The binder covers a patch on a YHS domain-containing protein from Bosea, where valines exposed on short helices lie among acidic side chains and arginine-bearing loops. The target sequence may be a single domain of that protein. All structures and changes in binding described here are computed, and none has been measured.

Target sequence: MQPSSISGVALHGYDPVAYQVERRAVAGNPAYEIVHNGAVWRFVSAANREAFRDAPDVYEPAFAGFDASAVAQGRAVDIDPSQFAIVGSRLFLFRTQENRRRFVENTALMTMADTLWSDVSRSIAR

Starting minibinder, 94 residues: MLKEKYKKKLDYLKKKRKKALKKFEKENGKDPDNYRDNPKYKKLVFLKGAELYAEKKMEKLFEHADELSEEEAKKYKKKIEKIFKKMEKVLKEL

This is the structural model for those sequences.
């Protein structure tokens, strides 16, 4: 399964650990990388890289980093790494502020995205 | 019940982590760019990750129990208890 990325770099090079730890979008540093599930993941620090290495499923974004509102519509749409939300312990990404707002305000979208993700992911990974 | 026992333990550990983070921020500021290499900060990063790990394993153990064999459930229980002990050890080092 390929995460939402450009040239095989997950999350446009943004640090998946920083979203959870700092509650903000932080660009990673090429000096701190891991190859995971066929993509390069970048981190702002060695500590964040080690945290991801220890438990990648804890920090990986939902829906391979595709726009969660779009997944709720059966589509795989690339994101703006600055447009994110953490709901519960799950990281969701969005292409637009409107898609972020819509997803956060309508809990049915998360349920729909969860239901459709297997179909969406199959259409990408084939 | 086991779910409530683990929930209470996790809430206690989360409270101690948040308190330690607030103390650290009072001394060092709120911009991680200034202290990402700090040993205490690295431990706080670990603790946040451990908290999320425990939550994920507890969700699987309790909210998706019908998807687990008896052996799989035992492994989740062991993982949760192990991470709780490690969190306690790290908190004492702060």
């Amino acid at each position: 399964m390929q995460p939402s990325s450009i040239s095989g770099v997950a999350l446009h090079g943004y640090d998946p650990v920083a979203y959870q730890v700092e509650r903000r979008a932080v660009a990673g540093n090429p000096a701190y990388e891991i190859v995971h599930n066929g993509a390069v993941w970048r981190f702002v620090s060695a500590a964040n890289r080690e945290a991801f290495r220890d438990a990648p499923d804890v920090y990986e974004p939902a829906f391979a980093g595709f726009d969660a509102s779009a997944v709720a519509q059966g589509r795989a749409v690339d994101i703006d790494p600055s447009q994110f939300a953490i709901v519960g312990s799950r990281l969701f990404l969005f292409r637009t502020q409107e898609n972020r707002r819509r997803f956060v305000e309508n809990t049915a979208l998360m349920t729909m995205a969860d239901t459709l993700w297997s179909d969406v992911s199959r259409s990408i990974a084939r | 019940m086991l779910k409530e026992k683990y929930k209470k333990k996790l809430d206690y550990l989360k409270k101690k982590r948040k308190k330690a983070l607030k103390k650290f921020e009072k001394e060092n500021g709120k911009d991680p760019d200034n202290y990402r290499d700090n040993p205490k900060y690295k431990k706080l990063v670990f603790l946040k990750g451990a908290e999320l790990y425990a939550e994920k394993k507890m969700e699987k153990l309790f909210e998706h129990a019908d998807e687990l064999s008896e052996e799989e459930a035992k492994k989740y229980k062991k993982k949760i208890e192990k991470i709780f002990k490690k969190m306690e050890k790290v908190l004492k080092e702060l």

The binder meets the target through its second helix and the loop preceding it. Each variant is compared with the parent sequence, the best design up to that point. Substitutions always refer to the binder.

## Variant 1

R36->K + K56->I is predicted to bind the target far more loosely. In the parent, loop residue R36 forms a salt bridge with target E22 and lies against target V44 and S45, while K56 on the second helix meets target D57. The variant cannot be placed reliably, so its contacts are unknown. Lysine keeps the charge at 36 but lacks arginine's broad hydrogen-bonding head, and isoleucine removes a positive charge beside an acid.

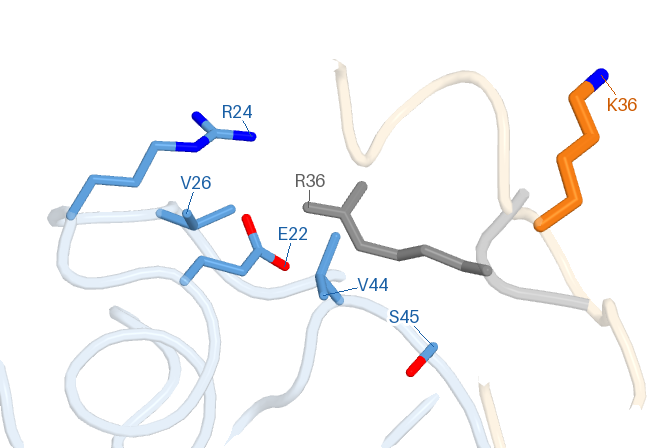
R36->K, laid onto the parent's pose near target E22, R24, V44 and S45, with the old side chain gray, the new one orange and target residues blue. The close-ups each come from a single predicted structure, whose polar contacts are dashed; a bond that most other predictions lack is treated as absent in the text.

## Variant 2

Versus the parent sequence, R36->K + K57->H is expected to bind much worse. Binder K57 on the second helix pairs with target D57, a salt bridge that a shorter, mostly neutral histidine is unlikely to sustain. No dependable pose emerges, and the cost cannot be divided between the substitutions.

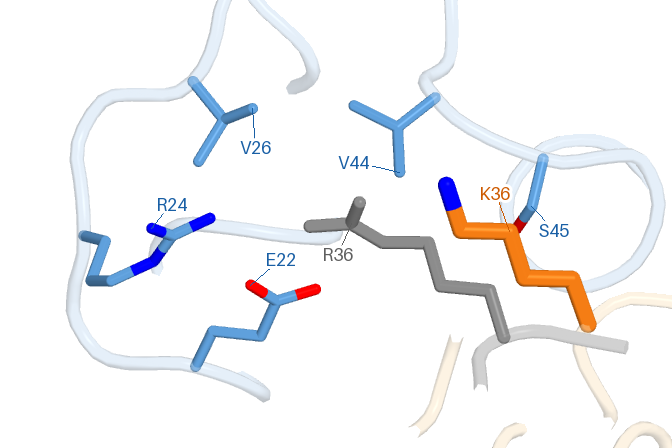
R36->K beside target E22, R24, V44 and S45.

## Variant 3

With Y41->I + K57->A, affinity will probably fall sharply. Binder Y41 on the second helix only grazes target V21 and E22, and isoleucine has less reach. Alanine cannot bridge to target D57. The loss occurs with R36 intact, but the binder's placement is too uncertain to show its cause.

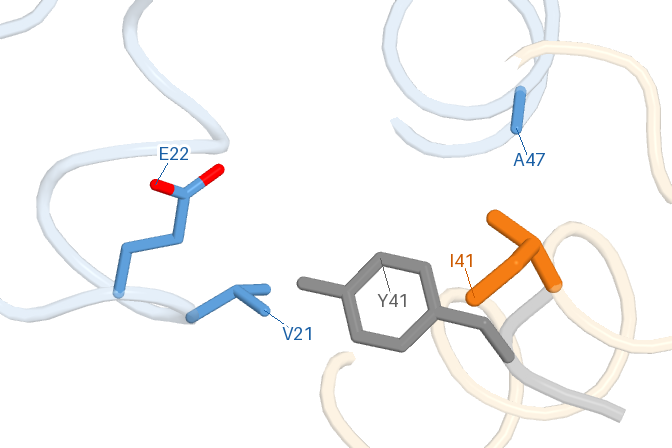
Y41->I near target V21, E22 and A47.

## Variant 4

With Y53->S + K56->Y applied, binding is presumably reduced. Binder Y53 on the second helix rests against target V58, which the small serine hardly reaches. Tyrosine at 56 gives up the positive charge and only brushes target D57. Either loosened contact could account for the decline.

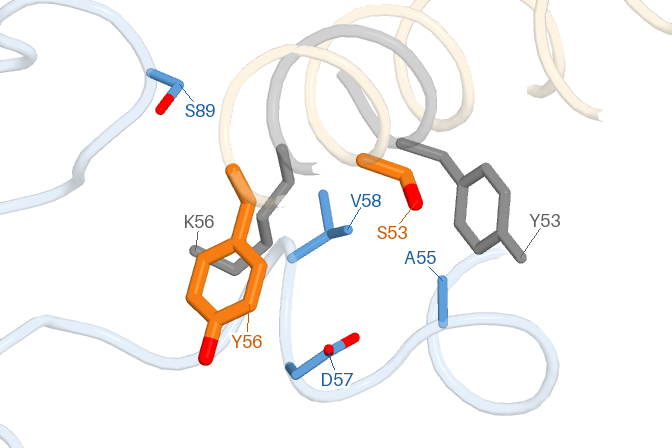
Y53->S + K56->Y with target A55, D57 and V58.

## Variant 5

The R36->F + K56->N variant is predicted to lose much of its affinity. Phenylalanine cannot pair with target E22 as arginine does, and asparagine puts a short, neutral side chain beside target D57. Removing positive charge near these acids is a plausible cause, although there is no trustworthy pose to confirm it.

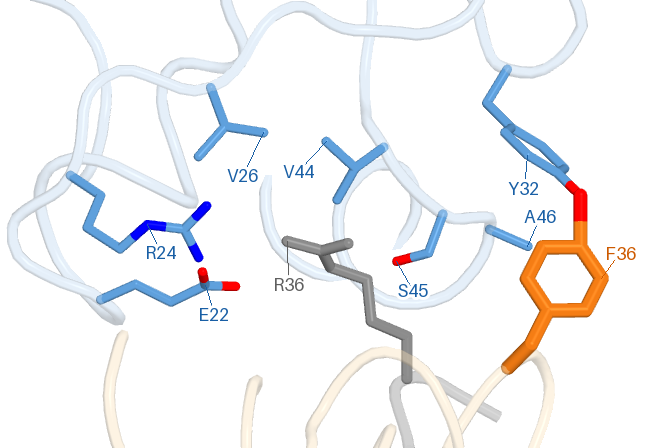
R36->F among target E22, R24, V44 and S45.

## Variant 6

On this binder, P32->R + L52->R gives far looser predicted binding. Loop residue P32 touches target E22, and L52 on the second helix nestles against target Q20 and V58. The variant has no well-defined placement. Losing proline may slacken the loop, and arginine at 52 brings charge to a largely nonpolar contact.

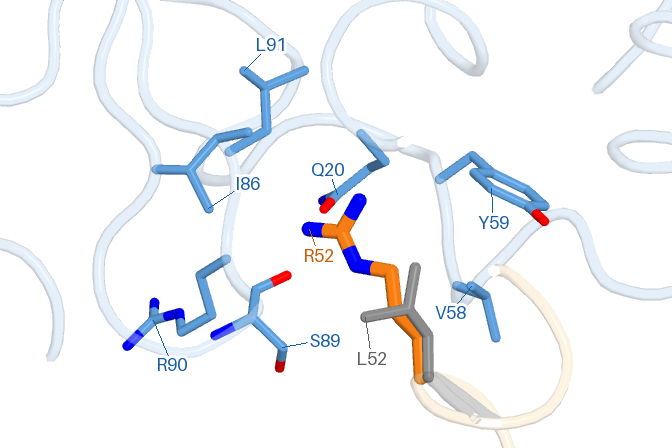
L52->R, laid onto the parent's pose near target Q20, V58 and Y59.

## Variant 7

Relative to the parent sequence, Y53->L + D66->E is modelled to bind better. Leucine keeps the contact with target V58, and neighbouring binder L52 now also reaches target Y59, perhaps because the helix seats more closely. Position 66, further along that helix, has no lasting target contact before or after, though glutamate generally suits helices better than aspartate. Both substitutions are carried forward.

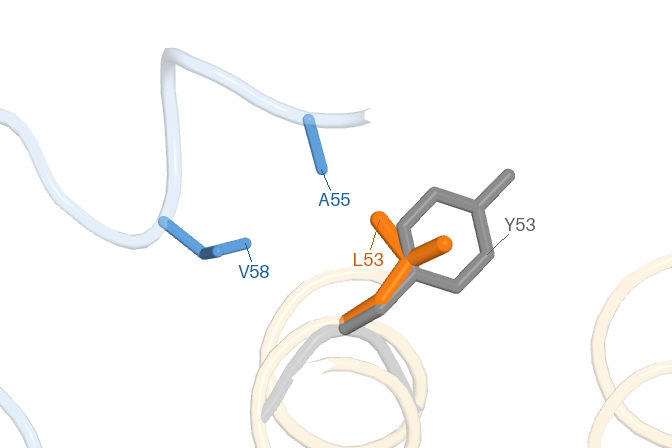
Y53->L beside target A55 and V58.

## Variant 8

After K22->E + K48->I, affinity will probably stay about the same. Binder position 22, on the first helix, stays clear of the target. K48 on the second helix lies along target Q20 and V21, close to the like charge of target R23. Isoleucine keeps V21 and removes the repulsion but loses Q20, effects that may cancel. The parent is retained.

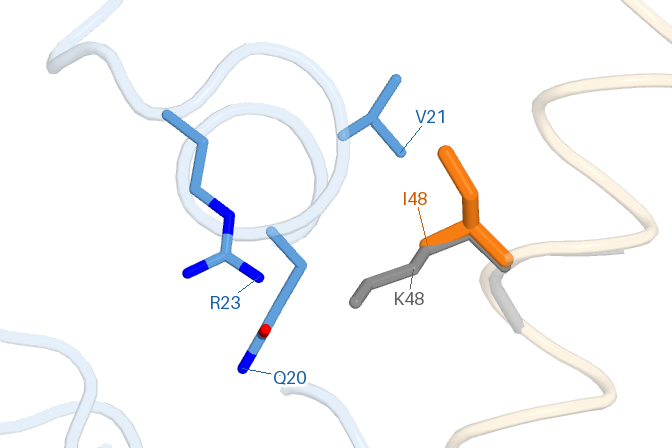
K48->I with target Q20, V21 and R23.

## Variant 9

With K42->A + L53->Q in place, predicted binding is enhanced. On the second helix, alanine at 42 relinquishes most of lysine's contact with target A47. Glutamine at 53 keeps target V58 and extends to target A55, suggesting that a flexible, polar-tipped side chain suits this spot. Neither change is isolated, and both enter the parent sequence.

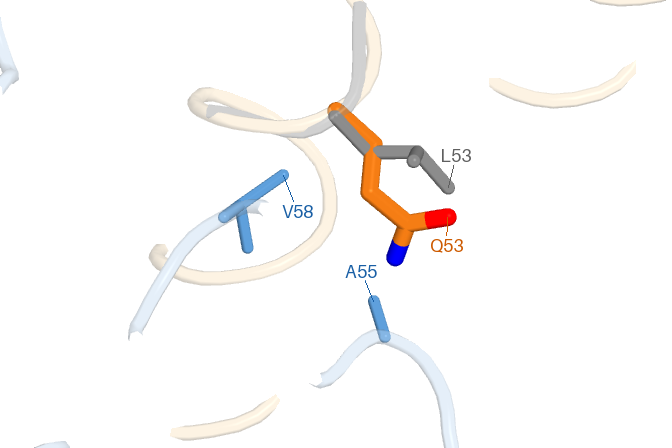
L53->Q beside target A55 and V58.

## Variant 10

The D37->S + L52->Q variant is expected to lose affinity heavily. Binder loop residue D37 only skims target Y32, and serine makes no lasting contact. Glutamine at 52 keeps target V58 but loses target Q20 and Y59, and the parent's hydrogen bond from binder E55 to target S89 disappears. A polar amide probably fills this site less well than leucine.

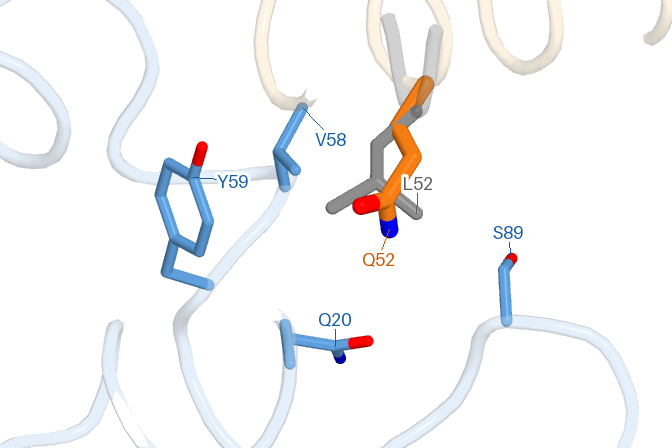
L52->Q among target Q20, V58, Y59 and S89.

## Variant 11

For A42->K + Q53->F, the prediction is much looser binding. Lysine restores the binder's contact with target A47, while phenylalanine keeps target V58 but loses target A55. Binder L52 now touches target S89, and binder E55 no longer hydrogen-bonds to it. The rigid ring may unsettle its neighbours, though the returning lysine could also contribute.

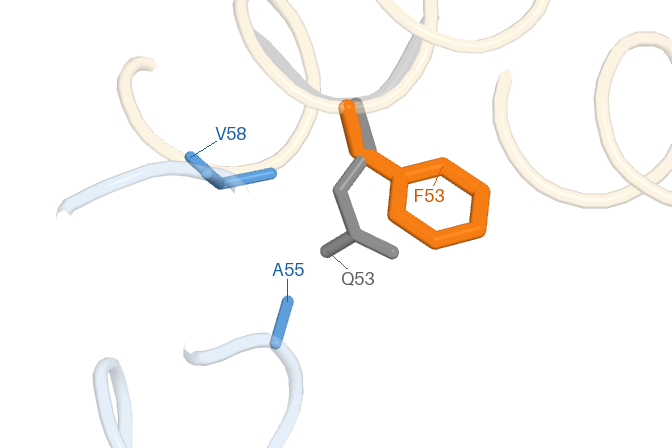
Q53->F beside target A55 and V58.

## Variant 12

Compared with the parent sequence, Y41->W + L44->F is computed to bind better. The larger tryptophan ring settles against target V21, which tyrosine only grazed, and binder K48 picks up contact with target Q20. Position 44 on the second helix stays off the target as either residue, so any effect there is probably indirect. Fuller burial of V21 is a reasonable explanation, and both substitutions are kept.

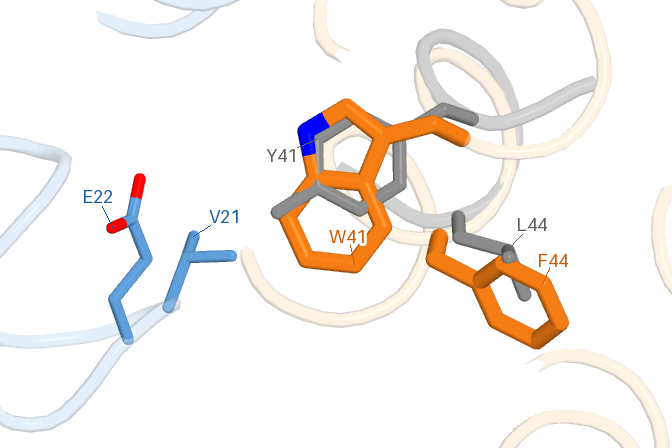
Y41->W + L44->F near target V21 and E22.

## Variant 13

With V45->Y + K48->R, affinity is likely to drop steeply. Binder V45, on the second helix, sits against target V21, where tyrosine may be too bulky. Arginine at 48 preserves the like charge near target R23. The model finds no reliable arrangement, so crowding remains an inference.

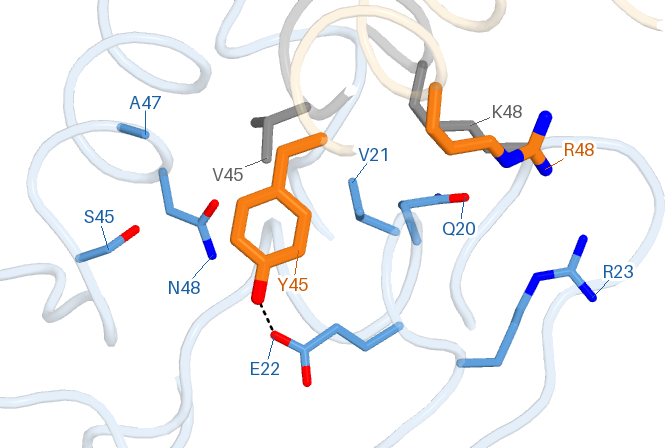
V45->Y + K48->R around target Q20, V21, R23 and A47.

## Variant 14

Once R36->K + K48->L is applied, binding is presumably reduced. Lysine at 36 touches target S45 but loses the salt bridge to target E22 and the contact with target V44. Leucine at 48 keeps target V21 without Q20, and a salt bridge from binder D33 to target R24 does not compensate. Since isoleucine at 48 was tolerated in variant 8, position 36 is the likelier cause.

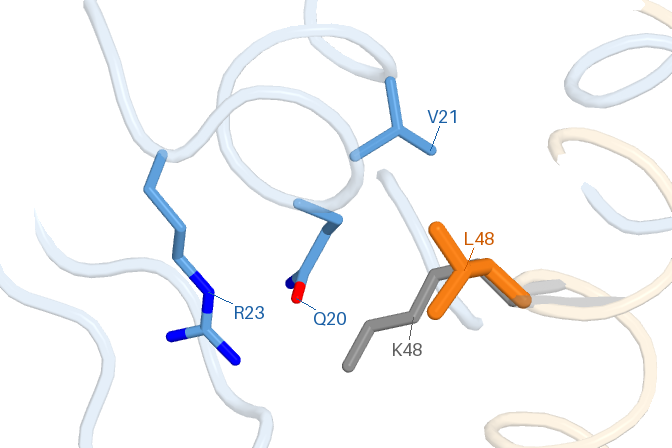
K48->L with target Q20, V21 and R23.

## Variant 15

The L52->M + K56->G variant will probably lose a great deal of affinity. Methionine holds target Q20 and V58 but not Y59. Glycine abandons lysine's contacts with target D57 and V58 and may weaken the helix. The binder shifts, and its K48 leaves target Q20, so even this conservative change at 52 cannot be judged alone.

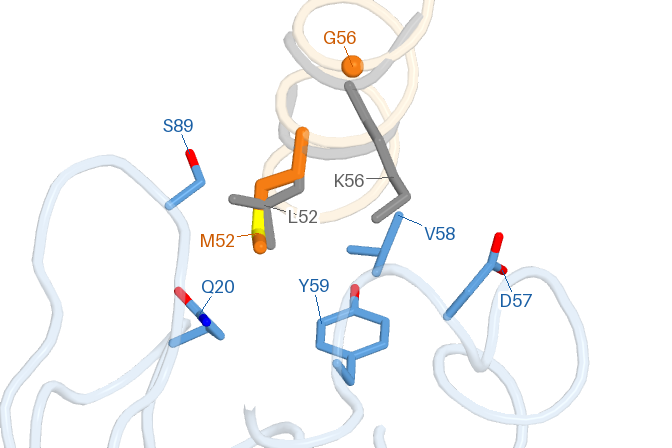
L52->M + K56->G near target Q20, D57, V58 and Y59.

## Variant 16

R36->N + K48->E is predicted to bind far more loosely. Glutamate keeps target V21, loses Q20 and forms a salt bridge with target R23, while binder D33 pairs with target R24. Asparagine, however, loses target E22 and only brushes V44 and S45. Hydrogen bonds from the binder's G49 backbone to target Y59 and from its E55 to target S89 also vanish. These losses apparently outweigh the new charge pairs.

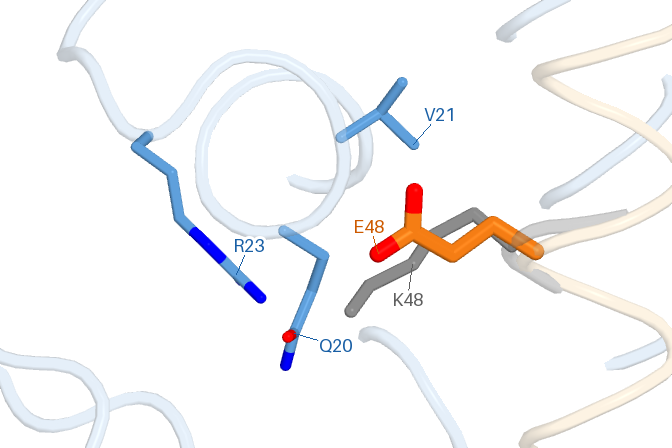
K48->E with target Q20, V21 and R23.

## Variant 17

Against the parent sequence, R36->H + K48->D is expected to bind about equally well. Histidine replaces the salt bridge to target E22 with a hydrogen bond and still meets target V44. Aspartate keeps target V21, shedding both Q20 and the repulsion from R23. Binder P32 gains contact with target R24, and binder D33 bridges to it. A hold on E22 may therefore matter more than charge at 36. The parent is unchanged.

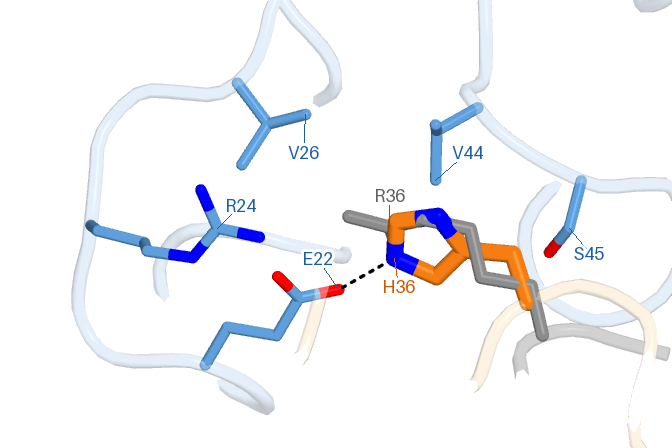
R36->H among target E22, R24, V44 and S45.

## Variant 18

With P32->K + L52->E, affinity will probably decrease greatly. Lysine replaces the rigid proline beside target E22, and glutamate introduces charge where leucine meets target Q20, V58 and Y59. Burying an acid there would be costly, but without a credible pose neither substitution can be singled out.

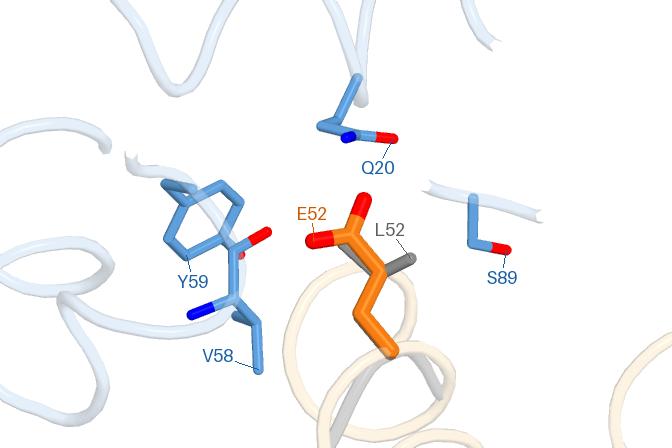
L52->E, laid onto the parent's pose near target Q20, V58, Y59 and S89.

## The final design

The best design is variant 12, which differs from the start by Y41->W + K42->A + L44->F + Y53->Q + D66->E. It is predicted to bind far better than the starting design, and its interface is modelled with confidence.

Final sequence: MLKEKYKKKLDYLKKKRKKALKKFEKENGKDPDNYRDNPKWAKFVFLKGAELQAEKKMEKLFEHAEELSEEEAKKYKKKIEKIFKKMEKVLKEL

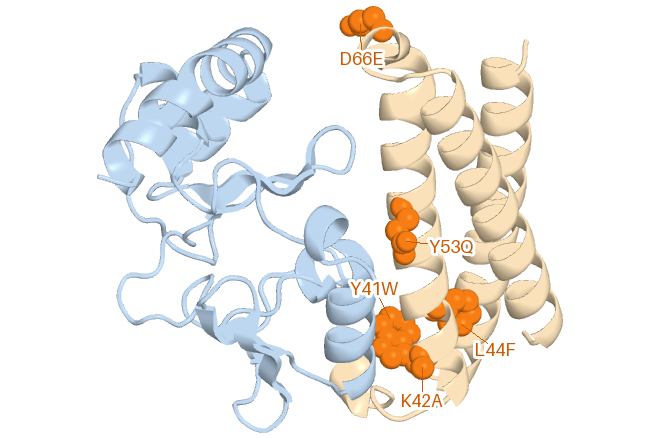
The final complex, with the target pale blue, the binder pale orange and side chains that differ from the start shown as orange spheres.

## What the predictions favor

The predictions favor nonpolar cover for target V21 and V58, bordered by polar contacts. At V21, this comes from a large aromatic at binder position 41 and a compact valine at 45. Leucine at 52 spans target Q20, V58 and Y59, and every variant replacing it fares far worse. Glutamine at 53 reaches target A55 and V58, and leucine there also appears in an improved design.

Binder position 36 appears to need a side chain that bonds to target E22, either arginine or possibly histidine. Lysine at 56 is favored beside target D57 and V58, as are the hydrogen bonds from binder G49 to target Y59 and from binder E55 to target S89. Position 48 seems more permissive, and position 42 can be small.

The changes to avoid are polar or charged residues at 52, loss of the E22 contact, bulk at 45, serine or phenylalanine at 53, and replacement of binder P32 or K56. Replacing binder K57 also accompanies large predicted losses in the starting design, although it is not among the final contacts. Because every variant carries paired substitutions, these preferences for individual positions remain inferences.